Q: The target is a YbjN domain-containing protein from Actinomycetes: MSAADLNSLFERHCTDVGIAFERVDDSTFIATLKGEQKLAITVAFKMGTYALAVNIFVMRKPDENVELVHRYLLETNLKIFGLSYAVNHLGDIYLTGRLPLTLNEDDLDRLFGAVLRYADESFNKLVELGFESAIRREWAWRESRGESLENLQAFAHMIEE

The starting minibinder is: MKLDKLFEELVKMLEELIKENGIKAVGTGQLIEEFKPLYEKFKDKLSEDVQKKFDEIFEEYDK

A model of the two together, with the target as the first chain:
Amino acid sequence: MSAADLNSLFERHCTDVGIAFERVDDSTFIATLKGEQKLAITVAFKMGTYALAVNIFVMRKPDENVELVHRYLLETNLKIFGLSYAVNHLGDIYLTGRLPLTLNEDDLDRLFGAVLRYADESFNKLVELGFESAIRREWAWRESRGESLENLQAFAHMIEE
Amino acid sequence: MKLDKLFEELVKMLEELIKENGIKAVGTGQLIEEFKPLYEKFKDKLSEDVQKKFDEIFEEYDK
Repeated sequence: MSAADLNSLFERHCTDVGIAFERVDDSTFIATLKGEQKLAITVAFKMGTYALAVNIFVMRKPDENVELVHRYLLETNLKIFGLSYAVNHLGDIYLTGRLPLTLNEDDLDRLFGAVLRYADESFNKLVELGFESAIRREWAWRESRGESLENLQAFAHMIEE
Repeated sequence: MKLDKLFEELVKMLEELIKENGIKAVGTGQLIEEFKPLYEKFKDKLSEDVQKKFDEIFEEYDK
């Protein structure tokens, strides 16, 4: 499959389902999904000789509880298929996988569904573990100022003692 | 092709989160840090308007 053929496949499918997508260089394609927990899920595809590499940025390097975060990622990897959580050399957290270059629109649709489900389902738990202190500070700051806590409600259990 | 459109949608999302939650909020910071390496890799292919919006957001965040 050529890069032009792959671009046509992405363009047709993403346009049909309303996924923002772009070819950003000769071998790289970017799509953005919208989740409930993780509001933007950026999916990078890199065309290699034998496979399409898939990389999804999930969360920046945790501020704290790094061992707990990594254990959670490893345990989650036992429960998901076709993708795996990974940590890069900077400590940032990704979902990664590889697709054969013979993929069709159904394969792409299933991939986007899996990416959305996996990246979104784990996001709040990862943020809770990795940014606990930052969440507690933000909550306290908003309370002290009488500002809305609506966007922090997923973390309310952390405050209740 | 539509590179500007993709990045325009990303910057609009950041602008809305900044307005609602502030630029230093945990959720806003997660997206800023997600978009920084992506932007740096491709910024030369974006219009000046899109670049300016990202540059202003990242400069403010990094203060």

A: All structures and binding effects described here, however believable, come from computation and have not been measured.

Q: What happens on changing the binder's glutamine 30 to tryptophan and glutamate 33 to methionine?

A: Both sit in helix 2 against target Arg60. Gln30 also hydrogen-bonds to that arginine's backbone and touches target Phe123 and Phe131. The candidate ranks far lower than the start, with no reliable bound arrangement. Tryptophan may be too bulky, but either replacement could be responsible.

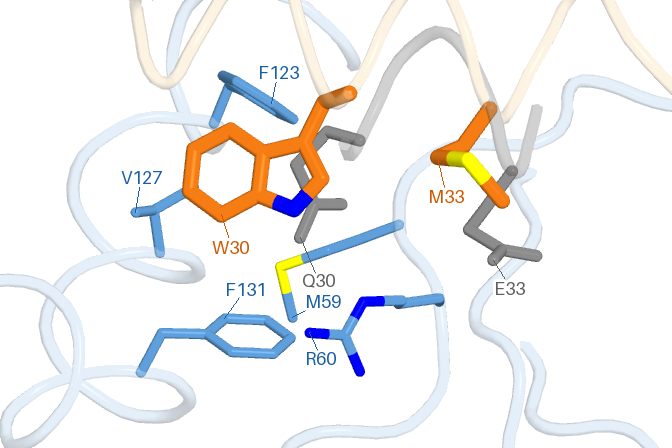
Glutamine 30 to tryptophan and glutamate 33 to methionine, with old side chains gray, new ones orange, and target residues including Arg60, Phe123 and Phe131 blue. Here and below, any dashes link polar atoms that lie close in one sampled model; the text goes by what most predictions agree on, which may be fewer bonds.

Q: What about alanine 25 to glutamate with glutamine 30 to valine?

A: Ala25, in the loop before helix 2, grazes target Glu138 and Arg142, while Gln30 bonds to target Arg60. Predicted binding is greatly reduced, and the binder's placement is uncertain. Valine cannot keep that hydrogen bond, and the added glutamate might repel Glu138.

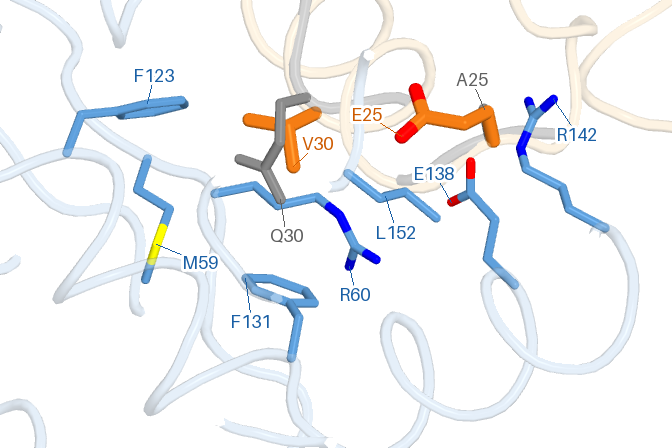
Glutamine 30 to valine and alanine 25 to glutamate, overlaid on the earlier pose near target Arg60, Phe131, Glu138 and Arg142.

Q: And glycine 27 to lysine?

A: Gly27, in helix 2, has no consistent target contact. This candidate scores far above the start and becomes the parent sequence. Lys27 lies against target Phe123 and Phe155 and hydrogen-bonds to Asn124 and the Gln37 backbone. Its hydrocarbon stem probably suits the rings while its amine reaches polar partners. Replacing glycine may also steady the helix.

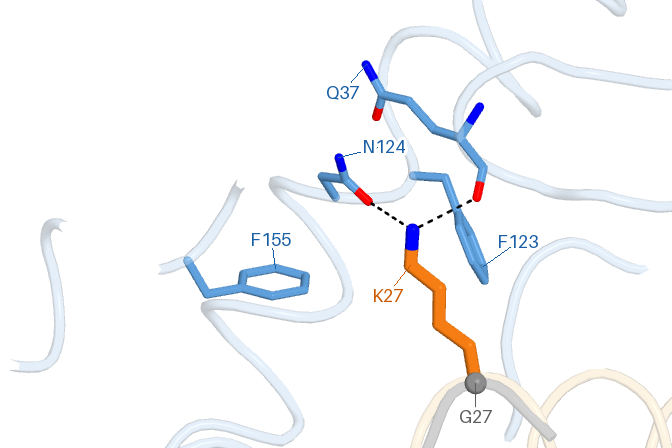
Glycine 27 to lysine, with target Gln37, Phe123, Asn124 and Phe155.

Q: How do glutamine 30 to tyrosine and glutamate 34 to leucine fare?

A: Gln30 meets target Arg60, Phe123 and Phe131. One turn along, Glu34 forms a salt bridge with target Lys38, hydrogen-bonds to Thr42 and touches Phe57. The pair ranks far below the parent sequence and yields no dependable complex. Leucine cannot make those polar bonds, and tyrosine may crowd its site.

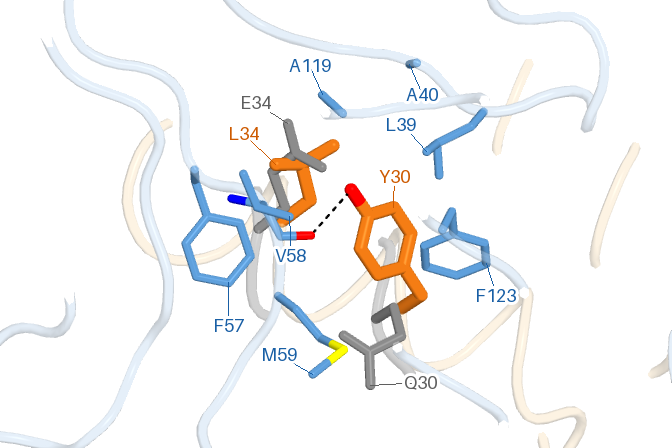
Glutamine 30 to tyrosine and glutamate 34 to leucine, near target Ala40, Phe57 and Phe123.

Q: Suppose we change leucine 3 to phenylalanine and asparagine 21 to histidine?

A: Leu3, near the amino terminus, rests on target Val24. Asn21, in helix 1, hydrogen-bonds to target Asn151 and, through its backbone, Arg142. Predicted binding is essentially unchanged, so neither is kept. Phe3 adds contact with target Glu22, while His21 retains the backbone bond but only touches Asn151. Small gains and losses may cancel.

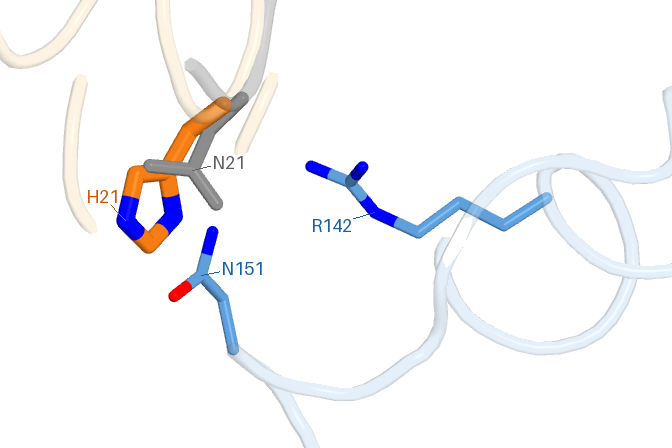
Asparagine 21 to histidine, with target Arg142 and Asn151.

Q: What of leucine 10 to arginine with alanine 25 to lysine?

A: Leu10, in helix 1, brushes target Thr32 and Thr42, as Ala25 does target Glu138 and Arg142. The combination is predicted to be strongly deleterious. Arg10 hydrogen-bonds to Thr42 and Lys25 meets Glu138, while binder Met13 loses target Lys34. These contacts hardly explain the drop, though partly burying arginine's charge could be costly.

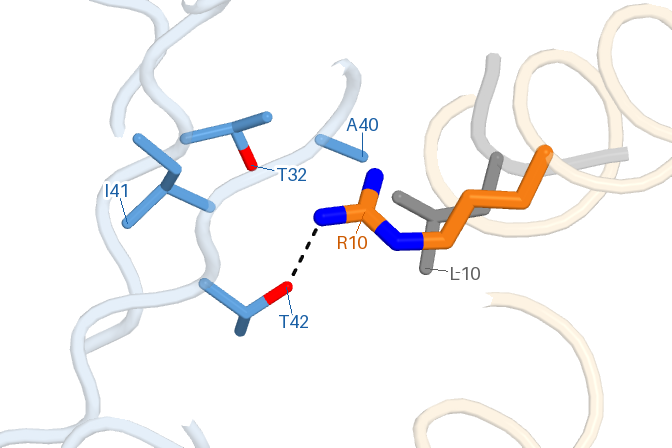
Leucine 10 to arginine, with target Thr32, Ala40 and Thr42.

Q: And glutamate 9 to glutamine with glutamate 34 to aspartate?

A: Glu9, in helix 1, only skims target Ala20 and Lys34, whereas binder Glu34 bonds to target Lys38 and Thr42. Predicted affinity is much lower, and no trustworthy pose emerges. Aspartate keeps the charge but may be too short for those partners, although its effect is not isolated.

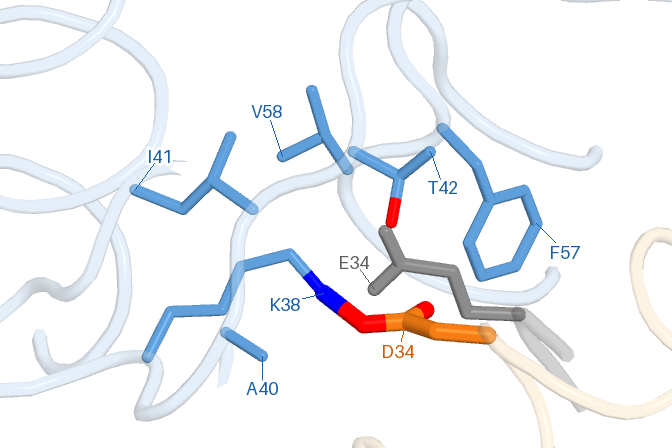
Glutamate 34 to aspartate, near target Lys38, Thr42 and Phe57.

Q: What does glutamate 9 to asparagine do alone?

A: It alters the same marginal contact with target Ala20 and Lys34, and is predicted to be neutral. Asn9 grazes target Ala20 and Thr32, and is not retained. The charge here seems dispensable, which points toward Asp34 as the previous candidate's problem.

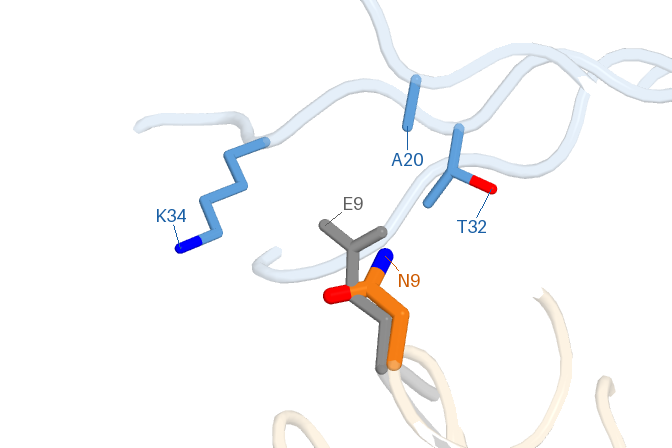
Glutamate 9 to asparagine, with target Ala20, Thr32 and Lys34.

Q: How about glutamate 34 to glutamine and lysine 41 to glutamate?

A: Glu34 engages target Lys38, Thr42 and Phe57, while Lys41, further along helix 2, has no regular partner. The candidate ranks higher, and both replacements enter the parent sequence. Gln34 stays on Phe57 and hydrogen-bonds to target Lys38, Thr42 and the Ala40 backbone. Salt bridges form from Glu41 to target Lys46 and from binder Lys45 to target Asp25. Better charge matching may help, with glutamine preserving glutamate's reach.

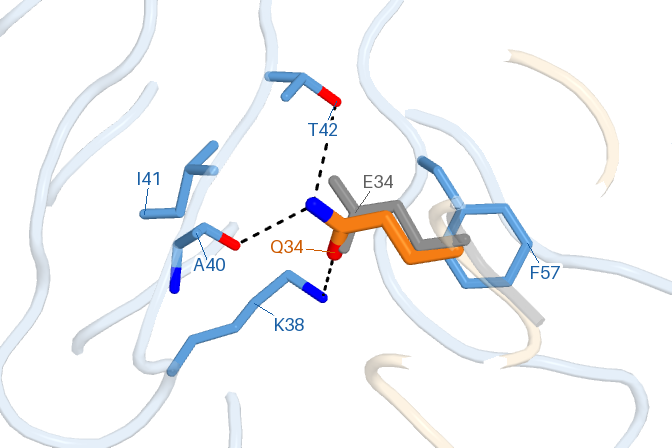
Glutamate 34 to glutamine, with target Lys38, Ala40, Thr42 and Phe57.

Q: What follows from lysine 27 to phenylalanine and glutamine 34 to glutamate?

A: Lys27 hydrogen-bonds to target Gln37 and Asn124, and Gln34 to target Lys38, Ala40 and Thr42. This pair scores far below the parent sequence. Phe27 contacts target Phe123, Val127 and Phe155 without hydrogen bonding. Glu34 regains the Lys38 salt bridge but lacks the other bonds. Losing polar contacts at either position could explain the fall.

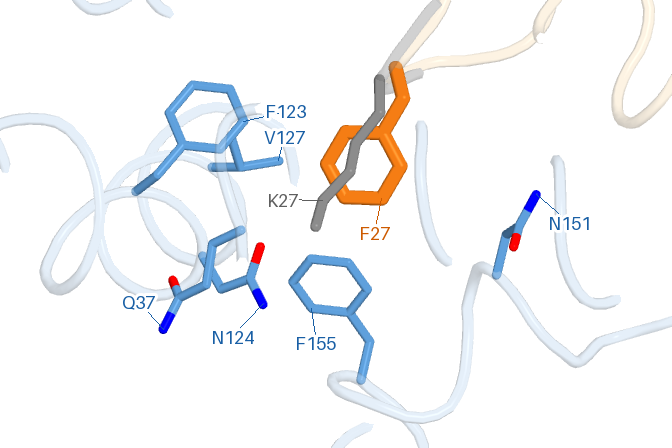
Lysine 27 to phenylalanine, with target Phe123, Asn124, Val127 and Phe155.

Q: And methionine 13 to isoleucine with valine 26 to tryptophan?

A: Met13, in helix 1, lies against target Lys34 and Ala40. Val26, in helix 2, sits on target Ala134 and Ile135. Predicted binding is sharply reduced. Ile13 scarcely reaches the target, Trp26 shifts to target Val127, and binder Lys27 loses its hydrogen bonds. The large ring may be displacing its neighbour.

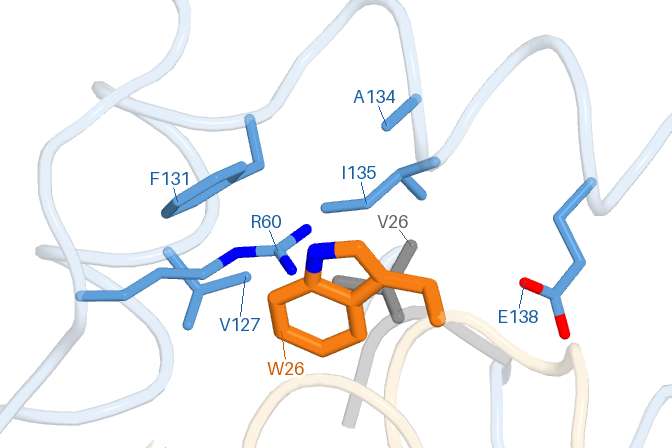
Valine 26 to tryptophan, with target Val127, Ala134, Ile135 and Glu138.

Q: Where do glutamine 30 to isoleucine and glutamate 41 to lysine lead?

A: Gln30 bonds to the target's Arg60 backbone beside Phe123 and Phe131, and Glu41 pairs with target Lys46. The candidate ranks lower. Ile30 touches both rings and target Met59 but gives up the hydrogen bond, and the salt bridges to target Lys46 and Asp25 disappear. The charge reversal may contribute, as may isoleucine's branching close to the helix backbone.

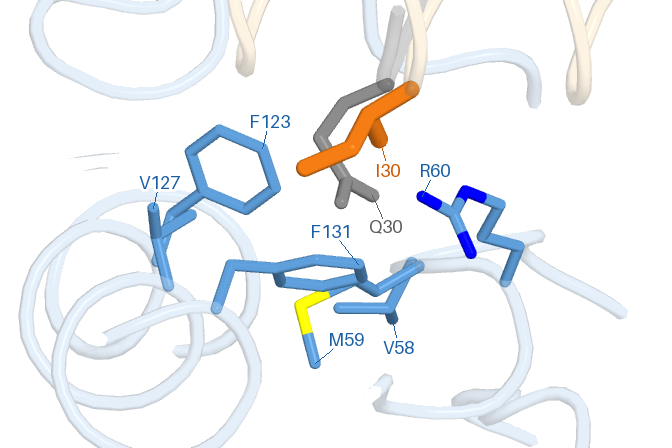
Glutamine 30 to isoleucine, with target Met59, Arg60, Phe123 and Phe131.

Q: What about glutamate 41 to glutamine and phenylalanine 42 to tryptophan?

A: Glu41 pairs with target Lys46, and neighbouring Phe42 covers target Val24, Thr28 and Ile30. Predicted affinity is about the same, so the parent sequence stays. Gln41 has no lasting contact, and Trp42 meets target Val24, Asp25 and Thr28. Either the lost salt bridges to Lys46 and Asp25 matter little, or the larger ring compensates.

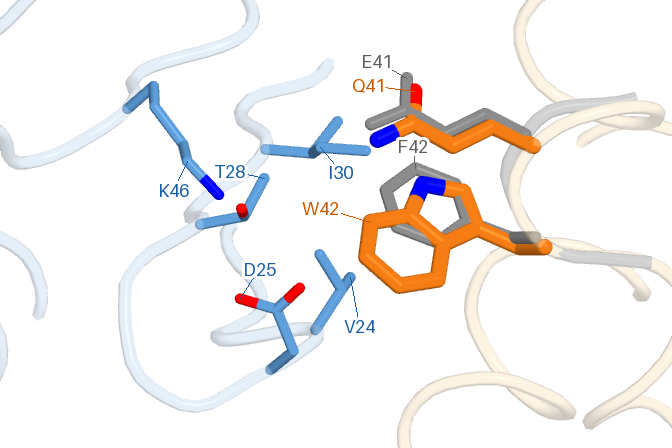
Phenylalanine 42 to tryptophan and glutamate 41 to glutamine, with target Val24, Asp25, Thr28 and Lys46.

Q: And lysine 27 to arginine with leucine 31 to serine?

A: Lys27 spans target Phe123 and Phe155 and bonds to Gln37 and Asn124. Leu31, a turn away, lightly touches target Leu39 and Ala40. Together the replacements are predicted to be highly deleterious. Arg27 makes only glancing contacts, and Ser31 none that persist. Arginine's broad tip may not fit where lysine's amine does, and serine may weaken the helix.

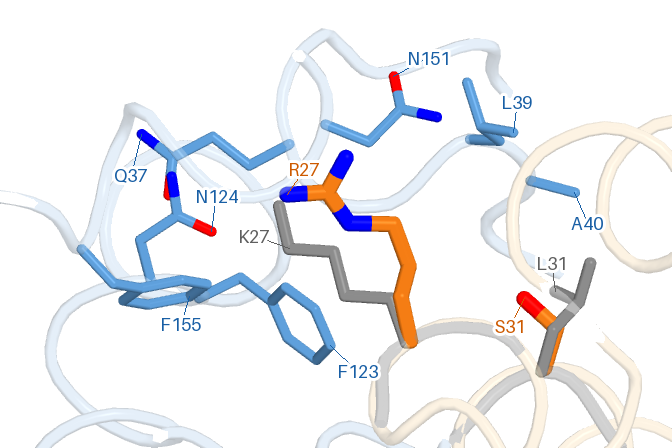
Lysine 27 to arginine and leucine 31 to serine, with target Gln37, Leu39, Asn124 and Phe155.

Q: How do glutamine 30 to leucine and glutamine 34 to glutamate compare?

A: Gln30 hydrogen-bonds to target Arg60, and Gln34 to target Lys38, Ala40 and Thr42. Predicted binding is improved, making this the parent sequence. Leu30 rests against target Arg60 and Phe131, and Glu34 forms a salt bridge with Lys38 while touching target Phe57. Leucine favors helices and plausibly suits this largely nonpolar patch, though neither replacement can take sole credit.

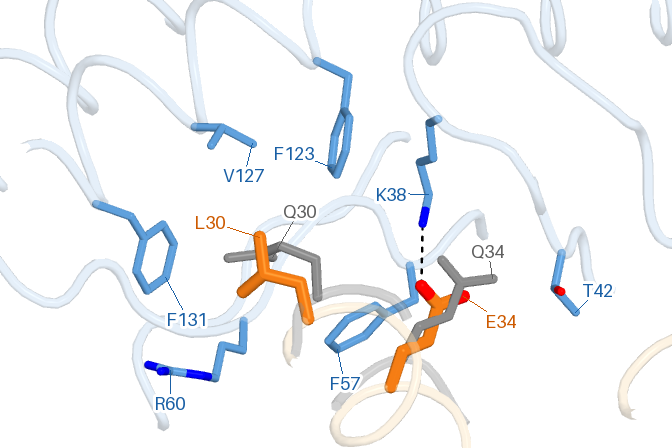
Glutamine 30 to leucine and glutamine 34 to glutamate, with target Lys38, Phe57, Arg60 and Phe131.

Q: What does lysine 27 to tyrosine do?

A: Lys27 still contacts target Gln37, Phe123, Asn124 and Phe155. The candidate ranks about level with the parent sequence and is not adopted. Tyr27 loses the Gln37 bond but keeps both rings and the Asn124 bond. Its hydroxyl may supply what phenylalanine lacks, although those candidates also differ at position 30.

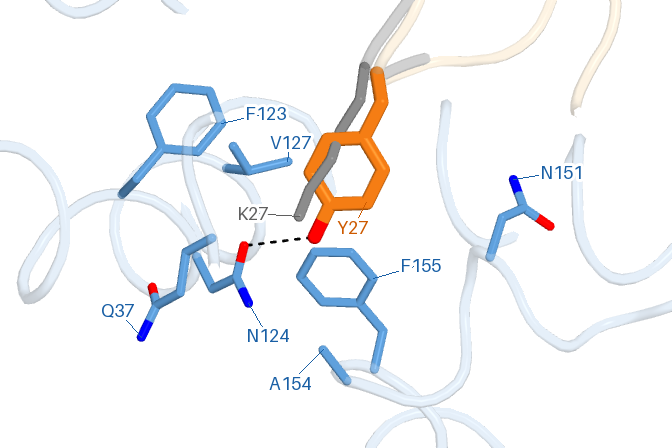
Lysine 27 to tyrosine, with target Gln37, Phe123, Asn124 and Phe155.

Q: And leucine 3 to phenylalanine by itself?

A: Leu3 now touches target Glu22 and Val24. The replacement is predicted to be neutral, and leucine stays. Phe3 meets the same residues, so the extra bulk apparently adds little.

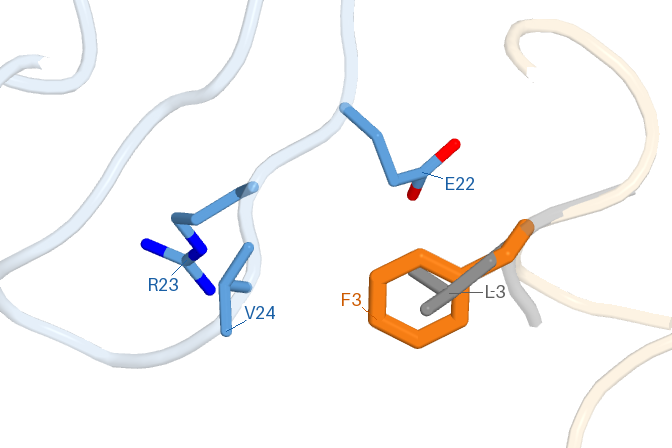
Leucine 3 to phenylalanine, with target Glu22, Arg23 and Val24.

Q: Which candidate is best overall?

A: It carries glycine 27 to lysine, glutamine 30 to leucine and lysine 41 to glutamate, and ranks far above the start with a confidently modelled interface. Its sequence is: MKLDKLFEELVKMLEELIKENGIKAVKTGLLIEEFKPLYEEFKDKLSEDVQKKFDEIFEEYDK

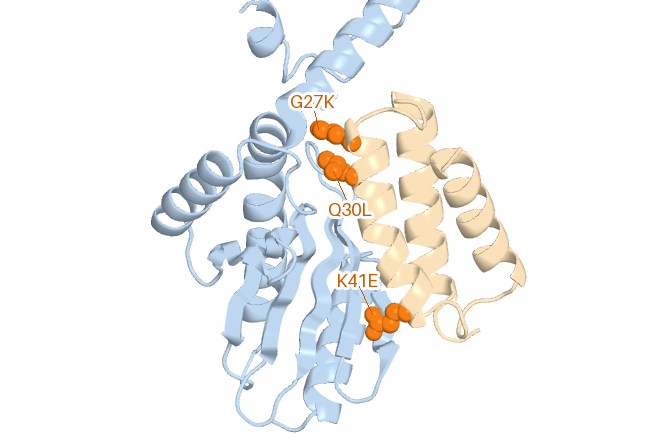
The whole final complex, with the target pale blue, the binder pale orange and side chains that differ from the start as orange spheres.

Q: What does this target want from a binder?

A: The predictions favor an interface centred on helix 2. Position 27, the clearest single gain, wants a side chain that lies along target Phe123 and Phe155 and also hydrogen-bonds to Asn124, as lysine and tyrosine do. Position 34 suits glutamate or glutamine, long and polar enough to engage target Lys38 beside Phe57. Position 30 takes leucine or glutamine against target Arg60 and Phe131.

Around these, the favored design keeps compact Val26 on target Ala134 and Ile135, flexible Met13 on target Ala40, and an aromatic residue 42 on target Val24. Glutamate at 41 may help but appears replaceable, and binder positions 3 and 9 tolerate some change.

The predictions disfavor candidates with aromatic or beta-branched residues at 30, aspartate or leucine at 34, phenylalanine or arginine at 27, tryptophan at 26, or added charges at 10 and 25. Each of those comes paired with another replacement, so the individual cautions remain inferences.